The target is formate dehydrogenase from Hyphomicrobiales.

Target sequence: MMDEGEVEYMAFVDALMTASSNLTGLGAGIIAALALDIASDSRTFARSLGIAHALVLREISVLGQDHGYVRIKQRDPRTQRTRYELNVAGKRLVEEATS

Starting minibinder sequence: SIPDQAIVGGLLTNHLPEYIKPLGMVLKSFQANEDGSITVILYDLENKEEAEIELEEEDVEEIANEPDDPAEELAEFMKFAILYYLKQVKKRNQ

Co-folded model of the target and the binder:
Amino acid sequence: MMDEGEVEYMAFVDALMTASSNLTGLGAGIIAALALDIASDSRTFARSLGIAHALVLREISVLGQDHGYVRIKQRDPRTQRTRYELNVAGKRLVEEATS
Amino acid sequence: SIPDQAIVGGLLTNHLPEYIKPLGMVLKSFQANEDGSITVILYDLENKEEAEIELEEEDVEEIANEPDDPAEELAEFMKFAILYYLKQVKKRNQ
């Protein structure tokens, strides 16, 4: 049984996927977490969502490519913990999904 | 029951070497730390230097408890870390 916050998060994920046909569920989840100020680094997101850190890192790399939605700010070369933020396209996507 | 570090240590010993050999890396050593993490030392055969990778306690737990294929999960994490290390080495040598 999902609580109210989980329902709101998943609804936002669905809205993001509707707004962008090239987002995976995990990618939309990462963007939603940024927009809702839940997580802005790979370890916090992985822990909060119960998702393997390696899978999160792979998706962040996809989102950080050209025409993606995030900018990678910093990565720890030993642990791979990665900090990221919405780029211009990501901010536009979030605005579209919330309208 | 065997601690998560012991499970991952077995995977490092028995599975990792074959996976990383095509990437030009060999497993040199690893150390299980008191905080639940594992420090893994790899040797880069081409550049003749060590690469230090840390499996944080949460990574160790996730790998040890992977229901499908713990060895594959370890391999995916290490591949990501090794490829990033190699990219940084390439930038340094330019």

All structures and binding effects here are computed rather than measured, and they may be mistaken.

## Serine at position 58

What does E58S do in the binder's second helix?

The variant is far less likely to bind than the starting design, by the model. Binder Glu58 rests against target Arg43 and forms salt bridges with both it and Arg47. With serine, the model cannot place the binder reliably, probably because a short, neutral side chain replaces neither the reach nor the charge. The starting design remains the running best.

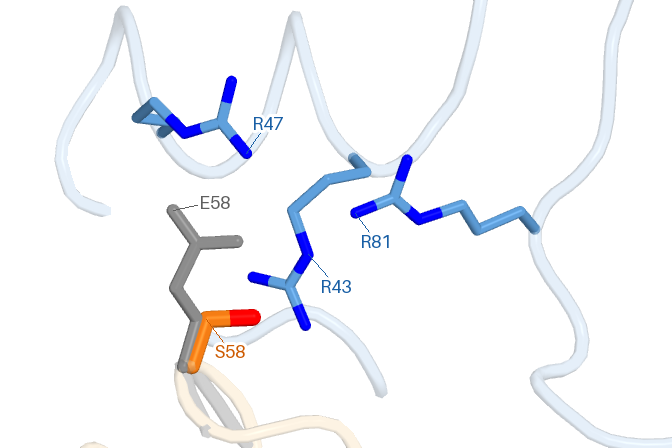
E58S is overlaid on the earlier pose, with the old side chain gray, the new one orange, and target Arg43, Arg47 and Arg81 blue. Only one of the repeated predictions is pictured each time, with dashes for its possible hydrogen bonds; the text follows the consensus of the predictions, so the two can differ.

## Isoleucine at position 3

Does P3I, in the binder's first helix, make a difference?

It performs about the same in silico. Neither proline nor isoleucine keeps a steady contact with the target, so the interface seems to have little to gain or lose. Pro3 stays.

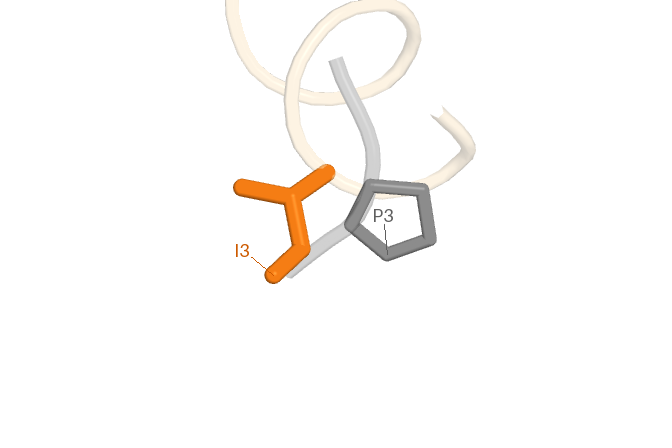
P3I is shown with no target residue close enough to draw.

## Aspartate at position 56

How does E56D fare in a binder loop?

It underperforms the running best by a wide margin in silico. Binder Glu56 pairs with the charges of target Arg43 and Arg81 and lies against Thr79 and Arg81, whereas the variant has no dependable docking arrangement. Aspartate keeps the charge but is one methylene shorter, which suggests that reach matters. Glu56 is retained.

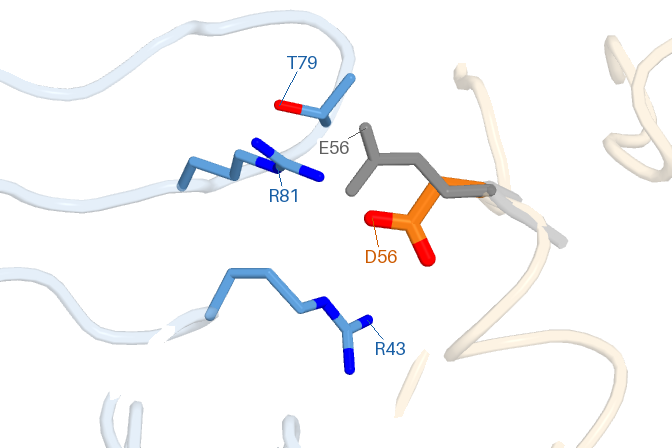
E56D is laid onto the earlier pose beside target Arg43, Thr79 and Arg81.

## Tyrosine at position 53

What happens with I53Y, in the binder's third strand?

The model makes binding much less likely. Binder Ile53 only grazes target Pro77 and Arg78, yet tyrosine leaves no convincing complex. Such light contacts do not explain the loss, though the larger ring might crowd the strand's surroundings. The running best keeps Ile53.

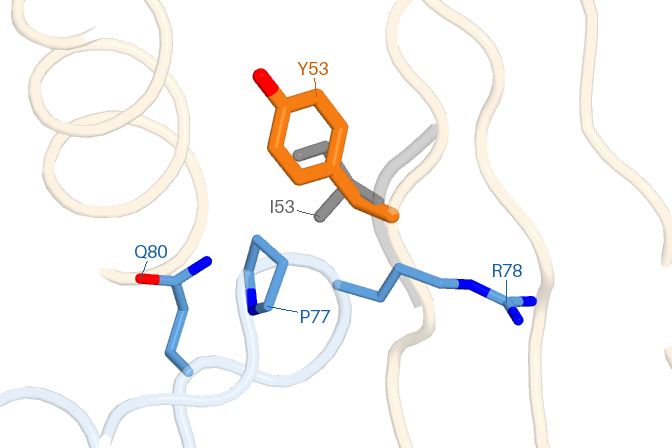
I53Y is superimposed on the earlier pose with target Pro77, Arg78 and Gln80.

## Leucine at position 54

And what about E54L, one step along that strand?

This variant outperforms the starting design in silico. Binder Glu54 has a backbone-to-backbone hydrogen bond and a salt bridge with target Arg78, and it leans on Thr79. Leucine gives up the salt bridge, keeps the backbone bond and fits against both residues, while binder Glu56 loses its packing against target Arg81. Covering the nonpolar stem of Arg78 may be worth more here than pairing with its charge. E54L is carried forward.

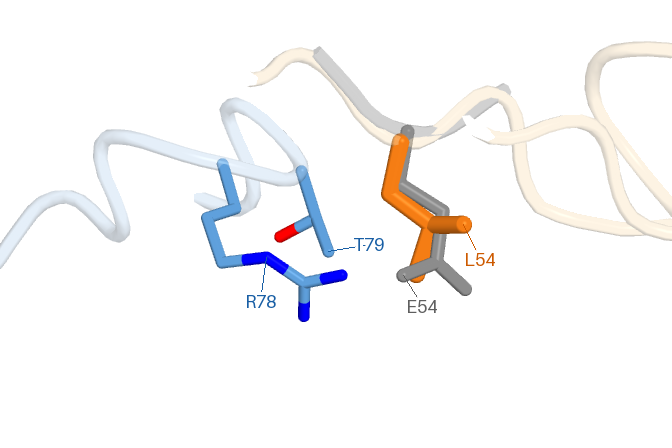
E54L appears beside target Arg78 and Thr79.

## Valine at position 81

How does the binder's third helix respond to A81V?

In silico, the variant falls far behind the running best. Binder Ala81 sits against target Gln80, and with valine the model settles on no trustworthy placement. The two extra methyl groups plausibly overfill a tight space, and valine also suits helices less well. Ala81 remains.

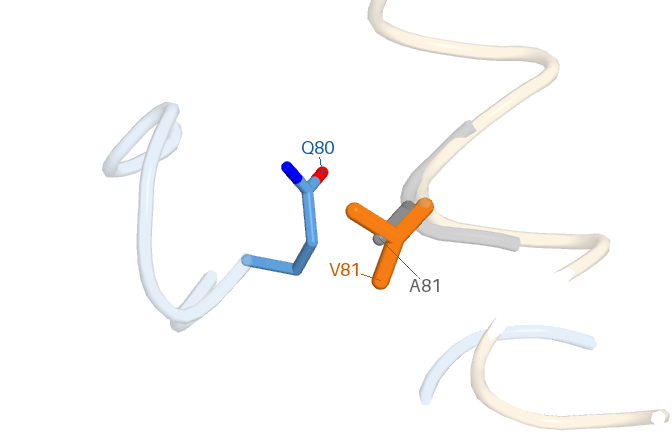
A81V is shown next to target Gln80.

## Glutamine at position 54

What comes of L54Q, back on the binder's third strand?

Binding is far less likely, by the model. Like leucine, glutamine lies against target Arg78 and Thr79 and keeps the backbone bond, and it adds another hydrogen bond to Arg78. Elsewhere, binder Glu56 gains a salt bridge with target Arg43, while binder Phe80 loses a backbone hydrogen bond to target Arg75. These exchanges hardly account for so large a drop, but leucine's lead over both glutamate and glutamine suggests a nonpolar preference. Leu54 stays.

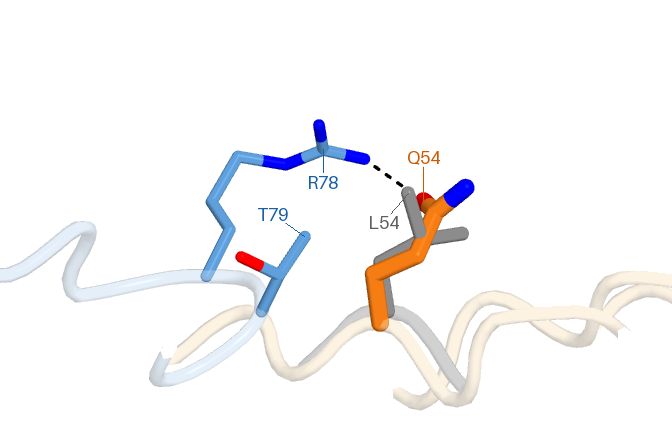
L54Q is drawn with target Arg78 and Thr79.

## Glutamine at position 80

Where does F80Q, in the third helix, leave the binder?

It greatly outperforms the running best in silico. Binder Phe80 presses against target Leu57, Arg75 and Gln80. The new glutamine lies against target Leu57 and Arg58 and preserves the backbone hydrogen bond to Arg75, and binder Phe77 now also reaches target Leu57. A slender, neutral, polar side chain may fit between these arginines better than a bulky ring, letting the helices settle together. The running best now carries E54L/F80Q.

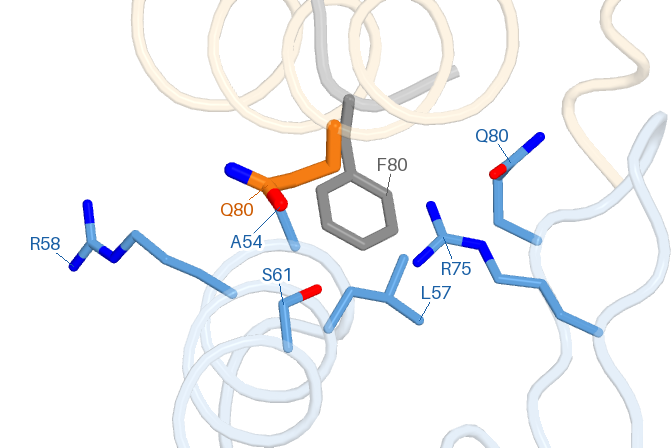
F80Q is shown among target Ala54, Leu57, Arg58, Ser61, Arg75 and Gln80.

## Arginine at position 52

What is the effect of E52R in the binder's third strand?

The variant underperforms heavily in silico. Binder Glu52 forms a salt bridge with target Arg78, and reversing its charge leaves no reliable bound arrangement. The likely cause is that an attraction becomes a repulsion between two arginines. Glu52 is kept.

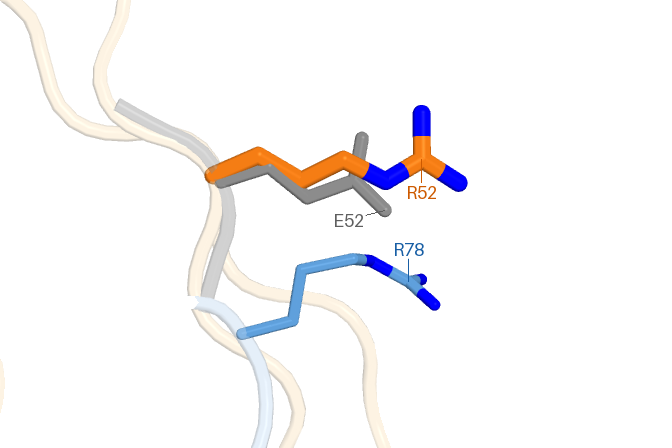
E52R is overlaid on the earlier pose near target Arg78.

## Tryptophan at position 58

How does E58W play out in the binder's second helix?

By the model, it is less likely to bind than the running best. Tryptophan lies against target Arg43 and Arg47 but cannot make glutamate's salt bridges with them. Its broad ring may offer some compensation that serine could not, though both substitutions point to a need for negative charge. The binder keeps Glu58.

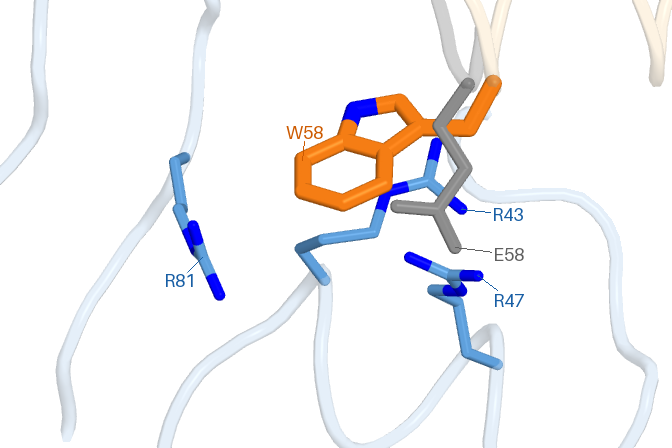
E58W appears with target Arg43, Arg47 and Arg81.

## Glutamate at position 80

What follows from Q80E in the binder's third helix?

The model rates this variant much less likely to bind. Glutamate retains glutamine's contacts with target Leu57, Arg58 and Arg75 and adds a hydrogen bond to Ser61, while binder Glu76 loses its packing against target Ala54. The contacts alone do not explain the size of the decline. Partly burying a charge, close to the binder's own Glu76, may be costly. Binder Gln80 stays.

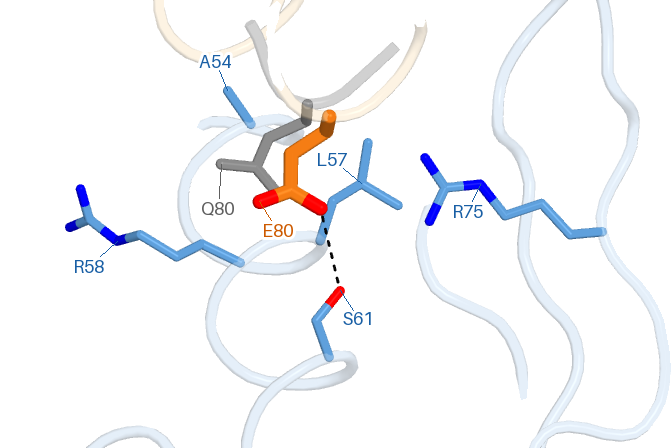
Q80E is drawn beside target Ala54, Leu57, Arg58, Ser61 and Arg75.

## Glutamate at position 14

Does N14E, in the binder's first helix, shift the prediction?

The variant is about as likely to bind as the running best, by the model. Neither asparagine nor glutamate engages the target consistently, so the added negative charge apparently finds no partner there. Asn14 is retained.

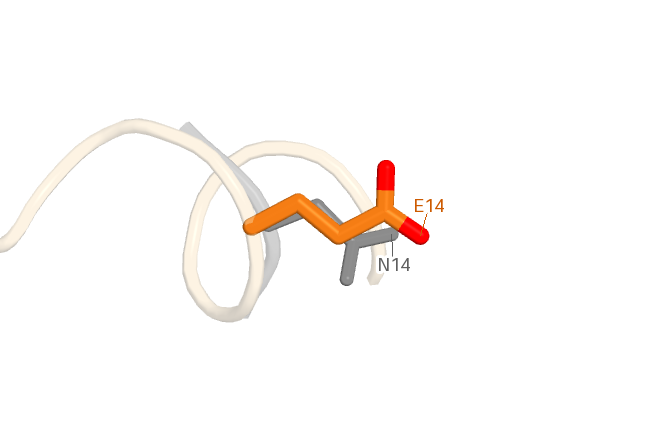
N14E is shown with no target residue within drawing distance.

## Aspartate at position 62

How does E62D fare in the binder's second helix?

It underperforms the running best in silico. Binder Glu62 makes a salt bridge with target Arg43, rests on Ala52 and hydrogen-bonds to the backbone of His53. Aspartate merely brushes Ala52 and His53, presumably because it is too short. Binder Glu56 picks up a salt bridge with target Arg43, but binder Gln80 loses its packing against target Leu57. Glu62 remains.

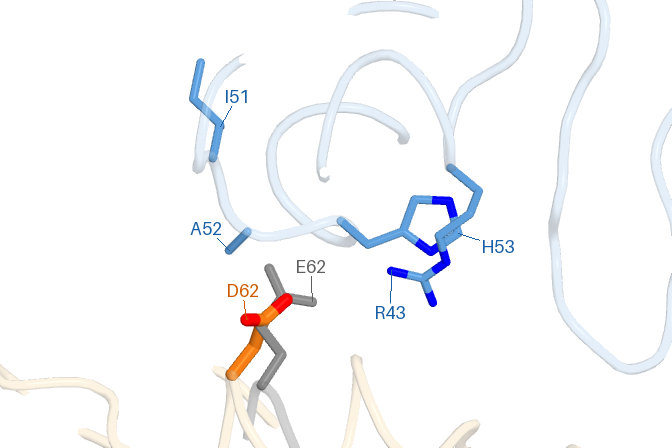
E62D appears alongside target Arg43, Ile51, Ala52 and His53.

## Tyrosine at position 59

And what does D59Y do on the same helix?

Binding becomes far less likely in the model. Binder Asp59 holds target Arg43 through a salt bridge and His53 through a hydrogen bond, whereas tyrosine only skims Arg43. Also gone are the bond from binder Glu62 to the target His53 backbone and the packing of binder Phe77 against target Ala54. The large, neutral ring seems to unsettle its neighbors as well, and Asp59 is kept.

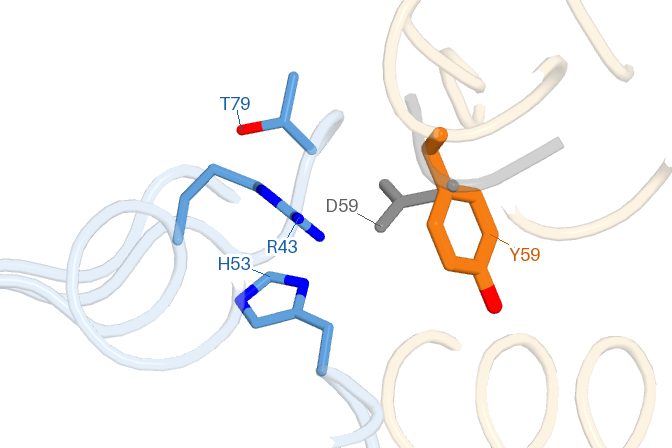
D59Y is shown with target Arg43, His53 and Thr79.

## Isoleucine at position 80

What does Q80I bring to the binder's third helix?

The variant is less likely to bind, by the model. Isoleucine keeps glutamine's contacts and also meets target Ala54, and binder Glu52 gains packing against target Arg78. However, binder Glu76 and Phe77 no longer sit against target Ala54, and Phe77 loses target Leu57 too. The branched side chain may gain its contact at its neighbors' expense. The running best keeps glutamine.

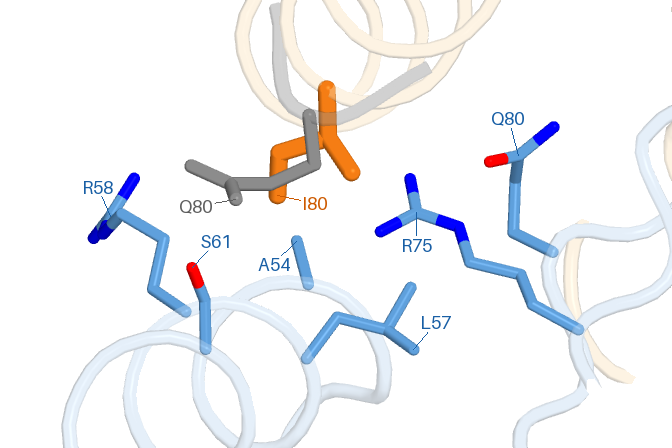
Q80I is drawn among target Ala54, Leu57, Arg58, Ser61, Arg75 and Gln80.

## Valine at position 80

How does Q80V, with its smaller side chain, compare?

Against the running best, it underperforms in silico. Valine, like glutamine, touches target Leu57 and Arg58 and has the backbone hydrogen bond to Arg75, but binder Glu76 loses its packing against target Ala54. With so little change in contacts, the cause is uncertain. Taken together, the variants here suggest a preference for an unbranched, polar, uncharged side chain. Binder Gln80 is retained.

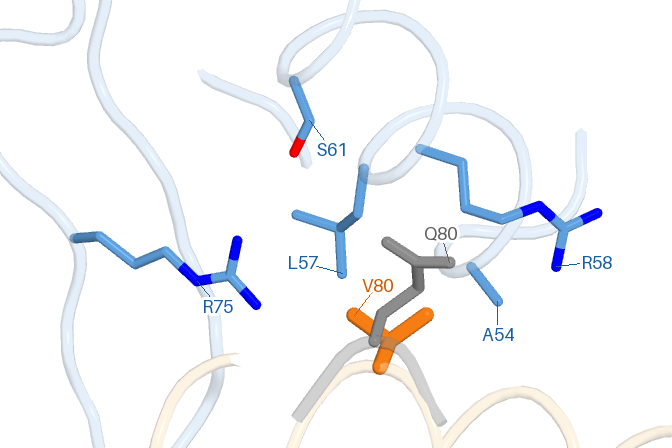
Q80V appears beside target Ala54, Leu57, Arg58, Ser61 and Arg75.

## Lysine at position 14

What happens when N14K puts a positive charge on the binder's first helix?

In silico, the variant is roughly level with the running best. Lysine, like asparagine, has no lasting contact with the target. Since neither charge matters much here, the position probably lies outside the interface. Asn14 stays.

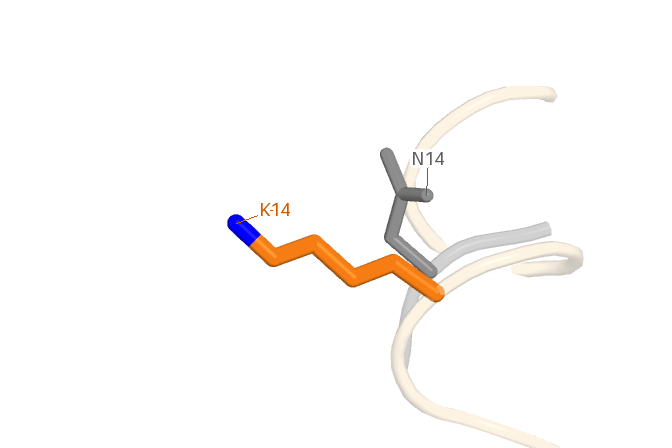
N14K is pictured with no target residue near enough to include.

## Tyrosine at position 30

Does F30Y, in the binder's first strand, alter the outlook?

The modelled likelihood of binding is essentially unchanged. Neither ring makes steady contact with the target, and the binder appears to tolerate the added hydroxyl. Phe30 remains.

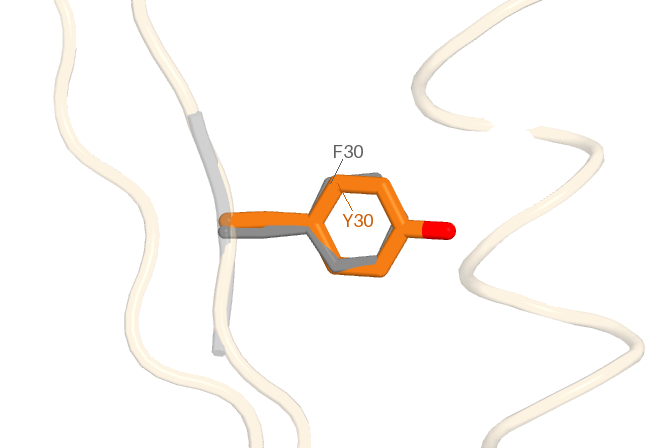
F30Y is shown without target residues, as none is close enough.

## Leucine at position 73

What is the result of E73L in the binder's third helix?

This variant is more likely to bind than the running best, by the model. Binder Glu73 makes only glancing contact with target Ala52 and Ala54, whereas leucine nestles against target Ala52 and Leu55. A hydrocarbon side chain probably suits this nonpolar patch better than a carboxylate does. E73L is carried forward.

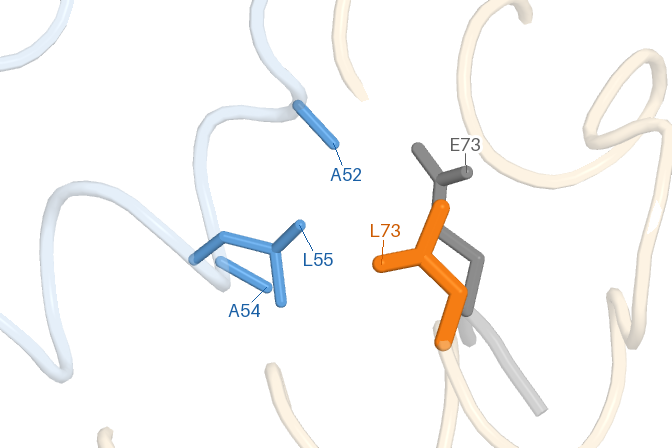
E73L is drawn with target Ala52, Ala54 and Leu55.

## What the target wants from a binder

The best design overall carries E54L/E73L/F80Q. It far outperforms the starting design in silico, and its interface is predicted with confidence.

Final minibinder sequence: SIPDQAIVGGLLTNHLPEYIKPLGMVLKSFQANEDGSITVILYDLENKEEAEILLEEEDVEEIANEPDDPAELLAEFMKQAILYYLKQVKKRNQ

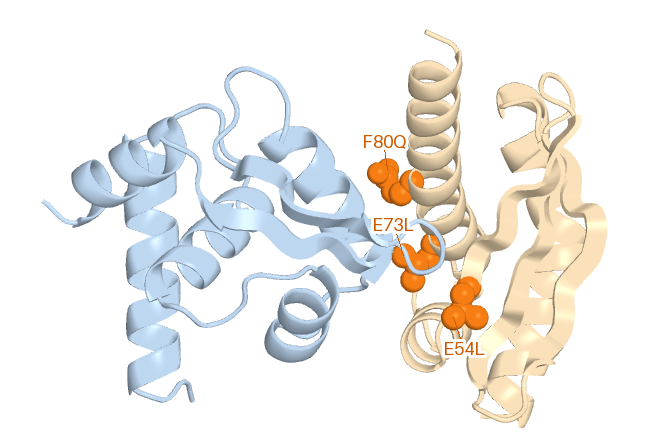
The whole final complex is shown with the target pale blue, the binder pale orange and the E54L/E73L/F80Q side chains as orange spheres.

The predictions favor acidic side chains that can reach the target's arginines. Binder Glu58, Asp59 and Glu62 gather around target Arg43, with the first also pairing with Arg47 and the other two hydrogen-bonding to His53. Binder Glu52, Glu56 and Glu76 pair with target Arg78, Arg81 and Arg58, respectively.

Among these charges, the model prefers leucine at two binder positions: 54, where the backbone bonds to target Arg78 and the side chain covers Arg78 and Thr79, and 73, facing target Ala52 and Leu55. Binder position 80 does best with neutral glutamine, and position 81 with a small alanine. Binder Phe77 lies against target Ala54, Leu57 and Gln80, and binder Tyr84 against target Arg75 and Pro77, although no variant tests either ring or binder Glu76.

On the binder, the predictions argue against shortening Glu56 or Glu62, removing the charge at 58 or 59, reversing it at 52, or adding bulk at 53 or 81. They also disfavor an acid or a hydrophobic side chain at 80 and a polar one at 54, so a nearby arginine alone is no reason to add negative charge. The substitutions tried at 3, 14 and 30, which lack steady target contacts, make little predicted difference.